Student: Which surface does this antibody Fv cover on its target, a bacterial fatty-acid synthase, or possibly one domain of it?

The target sequence is: MDKTNQYRQIVKQVITQYSHLKPSHGNIRLDTIFDEAQDRYGLMQVGWDRGKRVRGNLIYITLSGEKVIVEYDGMDSGITQDLIDNGIPEADIILAFVPQQDSQLSA

The starting Fv is: VH: QVQLVQSGAEVKKPGASVKVSCKAFGYTFTDYGIHWVRQAPGQGLEWVGWIDPYNGKTNYAQKFQGRVTMTRDTSISTAYMELSRLRSDDTAVYYCARDRGLPSALIIWGQGTMVTVSS VL: DIQMTQSPSSVSASVGDRVTIACRASESVGYDLNWYQQRPGKAPQLLIYAAVIRGSGVPSRFSGSGSGTDFTLTINSLQPEDFATYYCQQDDDYPFTFGGGTKLEIK

Predicted structure:
């Protein structure tokens, strides 16, 4: 089985597990958004809580060059460990929200 | 450090009332629900009810409806459970526990409060 | 009220064994199922929430599976510290009822 296709299945599986979460209060649903053509995978929360609009991204993951890129991880237990536990090597996981040194600073 | 600290053990006679406190530390008290769960000696866990500390809304298991009152004081980050008209089968350890918010799973537990009801 | 039935009520096993514990709901609870571990003389601790998601710091030898009415907690490669009582709980609808517990004993 091709490695990138295996990673797609793992990413979708992990996000789907989180999509079943039920909020303790409010009227909020969790929507999966899976774009396999562009390898963009997300979990969104949408609804109302105590008269306030809730709308936001909980998880956003992309695949590129046989790497799994965690663009956003809003889970308190961290989604990276779930990806590792389901078979994606840590070396193939990139945390995009870790700041990179700006090479333009020295100019 | 996130923790819940409960009041000490109580010995009561049948017909009396007991009020157990649960003080929260290390997090924003109003962000998460507080649940109460009891465990009679040698028995399993039994959900009593919960309170939303943000607005004071409660839900009680039918078995306790009319005998239990759950309250909170947000100024001291403390939840309370009062159980009235006590009987010997109310003898149990009473736990408070904080939920996760998403979902209602009980992630932080107090140390428990033994309530003994005996004549 | 949704009744939660656990089986077996006790199980005897050796270190290194694989153990499964079953939990059945009287009506569908979707994925709204939690597992707790309680060591003697201690408060319970969350192991699994949303049927399948491990709580923070929970070893990977613990896994949950199932949905609807039938759920399983699996402990792979049993360790000495795993001898405890295990409870399932549904959090789909009030009251959030617990199963009767499964006591795991050393053989």
């Amino acid at each position: 089985m091709d490695k990138t296709n295996q990673y797609r299945q793992i990413v979708k599986q992990v996000i789907t597990q989180y999509s079943h979460l039920k909020p303790s209060h409010g009227n909020i649903r969790l929507d999966t958004i899976f774009d396999e053509a562009q390898d963009r995978y997300g979990l969104m929360q949408v609804g109302w809580d105590r008269g306030k609009r809730v709308r936001g991204n909980l998880i956003y993951i992309t695949l590129s060059g046989e790497k799994v890129i965690v663009e956003y991880d809003g889970m308190d237990s961290g989604i990276t460990q779930d990806l590792i536990d389901n078979g994606i090597p840590e070396a193939d996981i990139i945390l995009a929200f870790v700041p990179q040194q700006d090479s333009q600073l020295s100019a | 450090q996130v923790q819940l600290v409960q009041s000490g053990a109580e010995v009561k006679k049948p017909g009396a009332s007991v009020k157990v406190s649960c003080k929260a530390f290390g997090y924003t008290f109003t962000d998460y629900g507080i649940h109460w769960v009891r465990q009679a000696p040698g028995q399993g866990l039994e959900w009593v009810g919960w309170i939303d500390p943000y607005n004071g809304k409660t839900n009680y298991a039918q078995k306790f409806q009319g005998r239990v009152t759950m309250t909170r004081d947000t100024s001291i980050s403390t939840a309370y459970m009062e159980l009235s008209r006590l009987r010997s089968d109310d003898t149990a350890v009473y736990y408070c526990a904080r939920d996760r918010g998403l979902p209602s799973a009980l992630i932080i537990w107090g140390q428990g409060t033994m309530v003994t009801v005996s004549s | 009220d949704i009744q939660m039935t656990q089986s077996p009520s006790s199980v005897s096993a050796s270190v290194g064994d694989r153990v499964t514990i079953a939990c059945r709901a009287s009506e569908s609870v979707g994925y709204d199922l939690n597992w707790y571990q309680q060591r003697p003389g201690k408060a319970p601790q969350l192991l699994i929430y949303a049927a399948v998601i491990r709580g923070s710091g929970v070893p990977s030898r613990f896994s949950g599976s199932g949905s609807g009415t039938d759920f399983t907690l699996t402990i792979n490669s049993l360790q000495p510290e795993d001898f405890a009582t295990y409870y399932c709980q549904q959090d789909d609808d009030y009251p959030f009822t617990f199963g009767g517990g499964t006591k795991l004993e050393i053989k």

Tutor: It covers a loop running from L21 to H25, the helix just before it carrying Q17, Y18 and H20, and patches around R50, D76 and D85. Binder residues take HC or LC for the heavy or light chain, numbered sequentially along each, and residues without a prefix are the target's. All the structures and rankings here are computed predictions, and none is a measurement.

Student: How does the first step, HC G33Y, compare with the start?

Tutor: It ranks higher and becomes the reference, the design that new swaps are made on and compared with. The glycine in CDR-H1 has no steady contact, whereas the tyrosine rests against H25, and HC D99 gains a hydrogen bond to S24. The ring probably fills empty space beside the target loop.

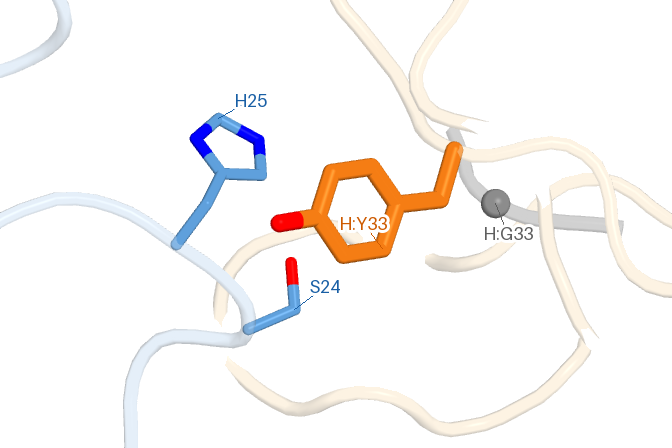
HC G33Y beside S24 and H25, with the old side chain in gray, the new one in orange and target residues in blue. Throughout, dashed lines are the polar contacts of just the one model drawn; the text goes by what most predictions agree on, which may be fewer bonds.

Student: What about LC I53M, in CDR-L2?

Tutor: That ranks far lower, so isoleucine stays. Isoleucine lies against Y18 on the helix, and methionine reaches both Y18 and Q17. A flexible chain may fit less snugly than a branched one, though the contacts don't explain so large a drop.

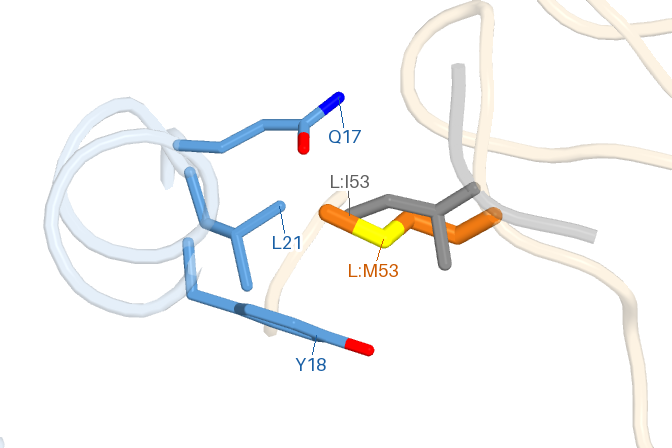
LC I53M with target residues Q17, Y18 and L21.

Student: And HC L102M together with LC I53Y/S56Y?

Tutor: The combination ranks far lower and is dropped. HC M102 adds I28 to the leucine's contacts with L21, K22, P23 and L30. LC Y53 meets L21 as well as Y18, and LC Y56 leans on D76, which the serine only grazes.

The light chain's contacts also shift. LC D32 gains a salt bridge to K22, LC R54 meets Q81, and LC Y49 trades L21 for D76, while LC Y31 leaves H20 and LC D92 loses its backbone hydrogen bond to K22. The added bulk may displace the light chain, but no single swap can be blamed.

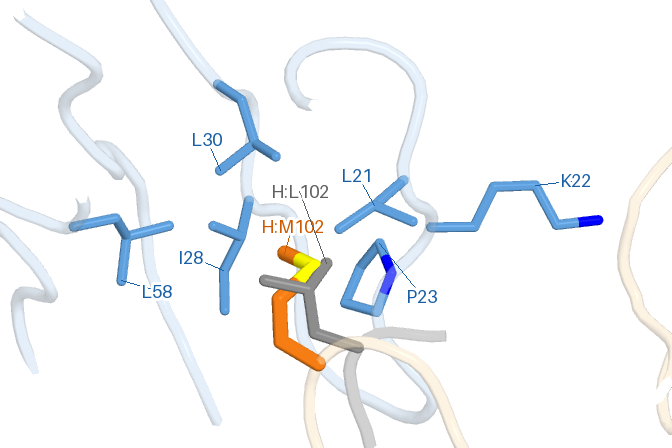
HC L102M among target residues L21, K22, P23, I28, L30 and L58.

Student: What does HC D31G do?

Tutor: It ranks about level, and the reference stands. This CDR-H1 aspartate has a backbone hydrogen bond to R50, while glycine only brushes H25 and R50. That bond seems to count for little.

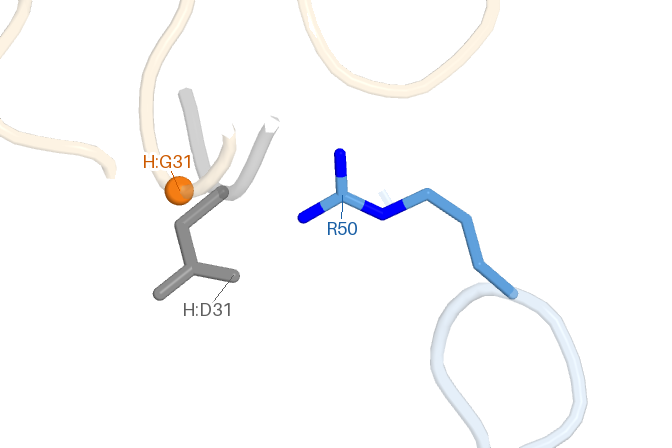
HC D31G near the target's R50.

Student: Moving to CDR-H3, how does HC G101T fare?

Tutor: It ranks lower. Glycine hydrogen-bonds to S24 through its backbone. Threonine keeps the main-chain pairing and touches H25, but loses a further backbone bond to S24. Where two chains approach this closely, a side chain may disturb the geometry.

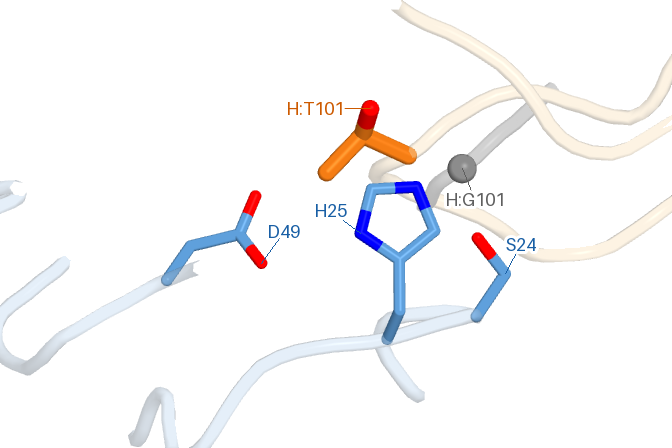
HC G101T with the target's S24, H25 and D49.

Student: And HC P103Q, further along that loop?

Tutor: The ranking hardly moves, so proline stays. Glutamine touches L21 just as proline does, although HC L102 loses contact with L21, K22 and P23. Neither the rigid ring nor those leucine contacts look essential.

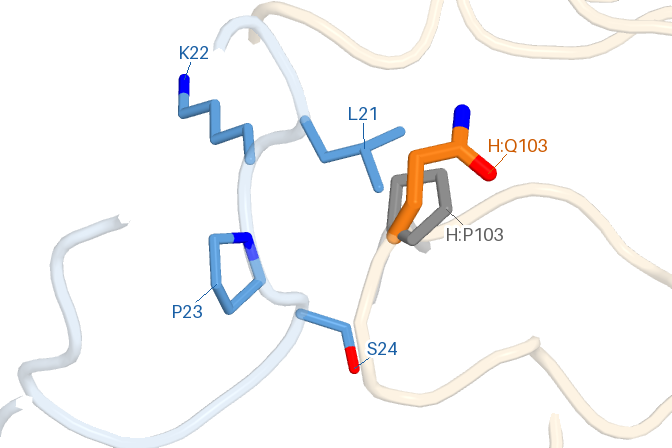
HC P103Q alongside target residues L21 to S24.

Student: What happens with HC R100Y?

Tutor: This one ranks higher, and the reference now carries HC G33Y/R100Y. Arginine forms a salt bridge with D76, while tyrosine both hydrogen-bonds to it and lies against it. HC L102 also lets go of K22. An exposed salt bridge competes with water, so a stiffer ring that covers some surface may be worth more than the charge.

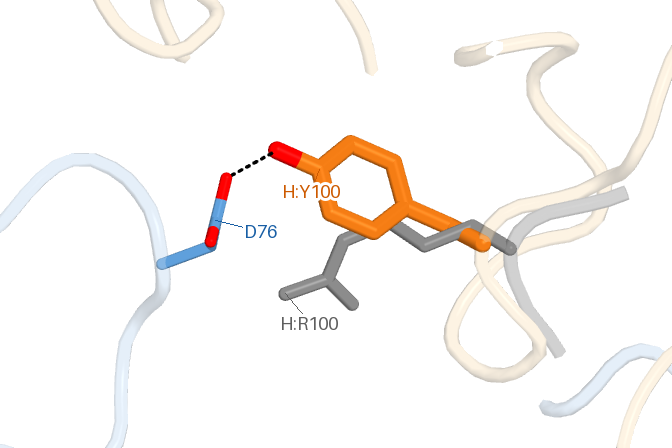
HC R100Y next to the target's D76.

Student: How does LC I53Y do as a single swap?

Tutor: It comes out lower. In this reference, isoleucine touches Y18 and L21. Tyrosine keeps both, reaches D82 and hydrogen-bonds to the backbone of Y18. LC Y31 gains Q17, but LC S56 loses D76 and S77. The ring may be too bulky for CDR-L2 to sit as before, and with methionine also lower, the site seems to prefer a compact, branched side chain.

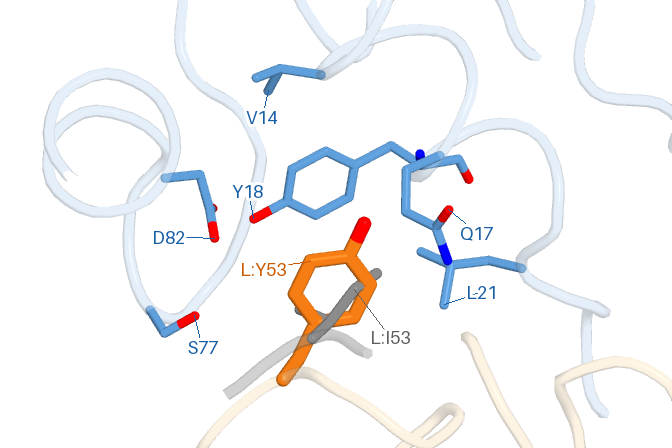
LC I53Y amid target residues including Q17, Y18, L21, S77 and D82.

Student: What about LC D91T, in CDR-L3?

Tutor: It roughly ties with the reference and isn't kept. Aspartate has no steady contact, and threonine only skims K22. HC S104 gains a backbone hydrogen bond to S24, while HC Y100 loses its hydrogen bond to D76, LC I53 leaves L21 and LC S56 leaves D76. These shifts are apparently minor or offset one another.

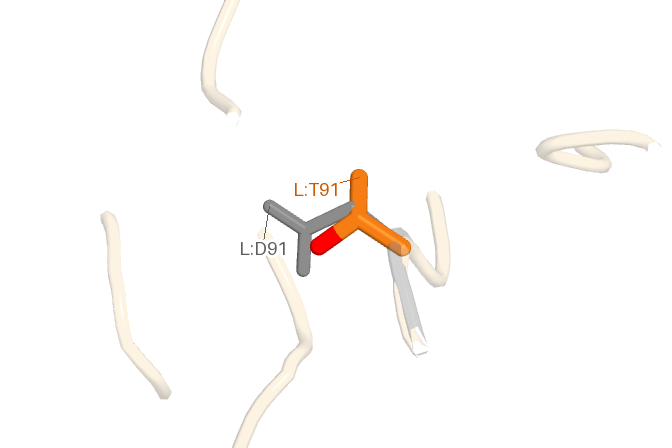
LC D91T, with no target residue near enough to be drawn.

Student: Where does HC G101K land?

Tutor: Lower than the reference. Lysine preserves glycine's backbone bonds to S24 and adds contact with H25, but the hydrogen bond from HC Y100 to D76 goes. So a lost S24 bond can't explain both threonine and lysine. More likely, the loop benefits from glycine's small size or backbone freedom.

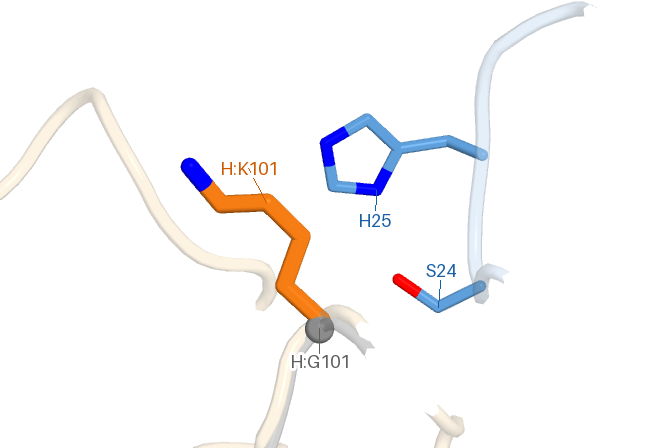
HC G101K beside target residues S24 and H25.

Student: And HC N55Q, in CDR-H2?

Tutor: The design ranks lower. Asparagine scarcely reaches R50, and the longer glutamine presses against it. R50 already has a salt bridge with HC D52 and contact with HC Y54, so glutamine might crowd that arrangement, though no lost contact confirms it.

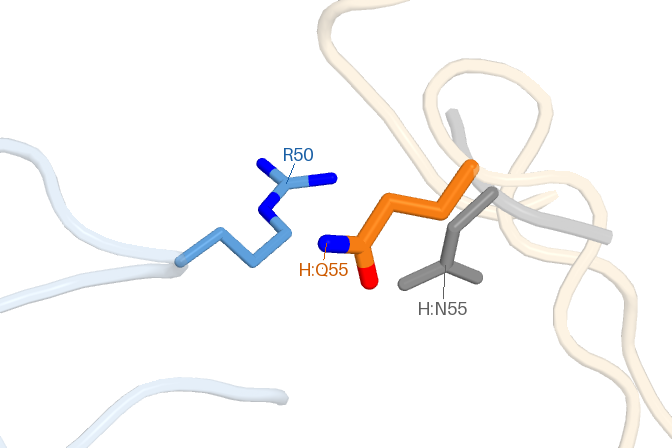
HC N55Q with the target's R50.

Student: What comes of HC L102F?

Tutor: A lower rank. Leucine touches L21, P23 and L30, and phenylalanine adds K22 and I28. Meanwhile D76 loses its hydrogen bond with HC Y100 and its contact with LC S56. The patch is largely hydrophobic, but fitting a ring into it may come at the expense of neighboring contacts.

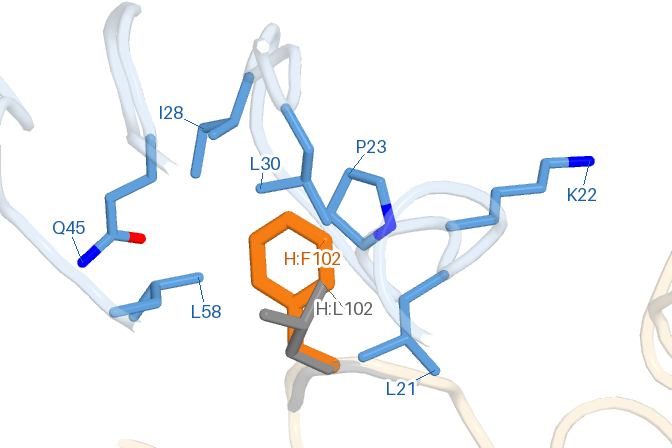
HC L102F among target residues including L21, K22, P23, I28 and L30.

Student: How about HC T30P?

Tutor: It ranks about the same, and threonine stays. Threonine makes only glancing contact with R50, while the proline variant has a backbone hydrogen bond to it. As at HC position 31, such a bond appears to make little difference.

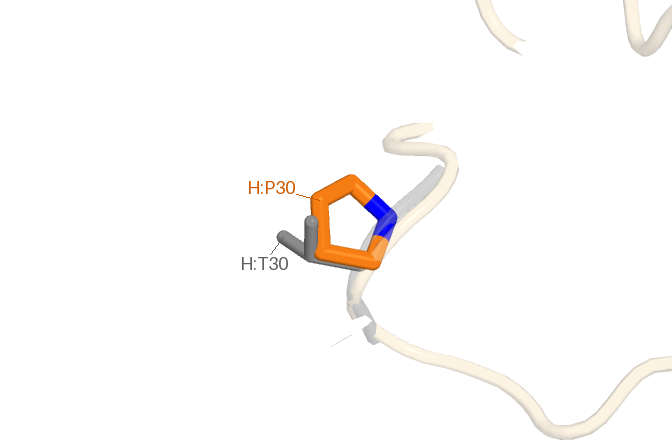
HC T30P, with no target residue close enough to appear.

Student: And HC Y33T?

Tutor: That step ranks lower. Tyrosine rests against H25, whereas threonine only grazes S24 and H25. Also lost are the HC Y100 hydrogen bond to D76, the LC R54 backbone bond to S77 and the LC S56 contact with D76. Like the comparison with glycine, this suggests that the ring helps in these surroundings.

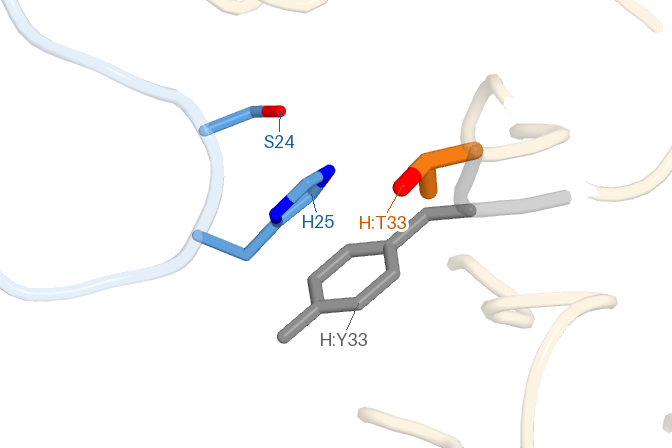
HC Y33T next to the target's S24 and H25.

Student: What does HC D31L change?

Tutor: The rank is essentially unchanged, so the reference holds. Here aspartate and leucine alike only brush H25 and R50, and LC S56 slips off D76. With glycine also level, this position seems indifferent to size and charge.

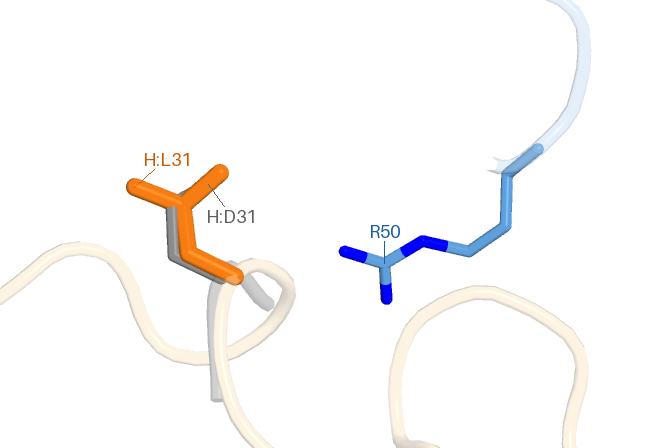
HC D31L near target residue R50.

Student: How does HC S104F compare?

Tutor: It ranks lower. This CDR-H3 serine lightly touches K22 and S24, while phenylalanine sits against S24, and LC S56 again loses D76. A large nonpolar ring is plausibly a poor partner for a small polar residue engaged in hydrogen bonds.

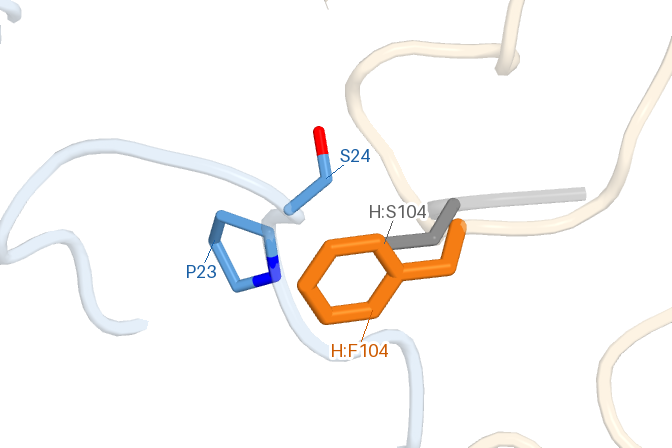
HC S104F beside the target's P23 and S24.

Student: What about HC Y33N/P103S together with LC I53L?

Tutor: Together they rank higher and become the reference. HC N33 gives up the ring's close contact with H25 and only skims S24, H25 and R50. HC S103 exchanges proline's contact with L21 for light touches along L21 to S24, and LC L53 holds Y18 and L21 as isoleucine does. HC D31 gains a backbone hydrogen bond to H25, while HC Y100 loses its hydrogen bond to D76 and HC L102 leaves L21 and P23.

The heavy-chain loops may settle differently, but the contacts don't clearly explain the gain, and no swap can take the credit alone. It does show that a ring at HC position 33 is dispensable in this combination.

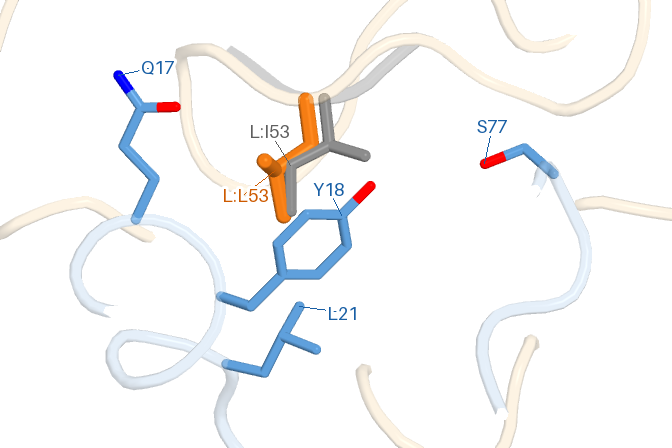
LC I53L with target residues Q17, Y18, L21 and S77.

Student: Which design is best overall?

Tutor: That one, which differs from the start by HC G33N/R100Y/P103S and LC I53L. It ranks far higher than the start, and its interface is predicted with confidence.

Its sequence is: VH: QVQLVQSGAEVKKPGASVKVSCKAFGYTFTDYNIHWVRQAPGQGLEWVGWIDPYNGKTNYAQKFQGRVTMTRDTSISTAYMELSRLRSDDTAVYYCARDYGLSSALIIWGQGTMVTVSS VL: DIQMTQSPSSVSASVGDRVTIACRASESVGYDLNWYQQRPGKAPQLLIYAAVLRGSGVPSRFSGSGSGTDFTLTINSLQPEDFATYYCQQDDDYPFTFGGGTKLEIK

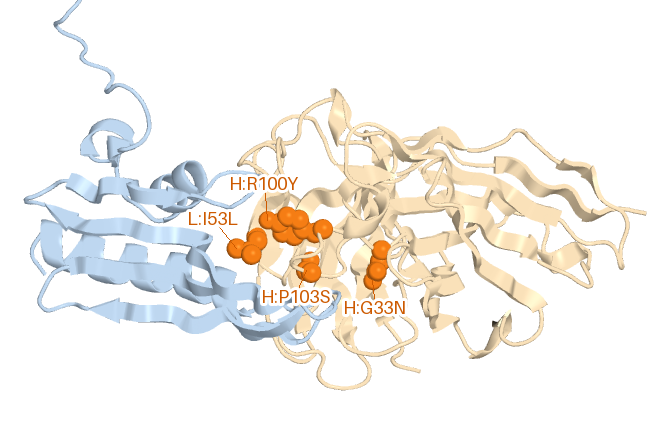
The whole final complex, with the target in pale blue, the binder in pale orange and side chains that differ from the start as orange spheres.

Student: So what does this target want from a binder?

Tutor: The predictions favor a close polar fit at S24, with glycine at HC position 101 bonding through its backbone and HC D99 adding a hydrogen bond. They prefer tyrosine to arginine at HC position 100, against D76, and a branched aliphatic residue, isoleucine or leucine, at LC position 53, against Y18 and L21.

Around these, the best model pairs HC D52 with R50, LC D92 with K22 and LC R54 with D85 in salt bridges. HC Y54 covers R50, LC Y31 covers H20, LC Y49 meets L21, LC V52 meets Q17 and HC L102 reaches L58, although most of these positions are never varied.

The predictions disfavor threonine or lysine at HC position 101, phenylalanine at HC positions 102 and 104, glutamine at HC position 55, and methionine or tyrosine at LC position 53. Each touches more of the target and still ranks lower. The swaps at HC positions 30 and 31 and LC position 91 matter little. At HC position 33, tyrosine is favored over glycine or threonine as a single swap, yet asparagine serves in the best combination, so that position is best judged together with its neighbors.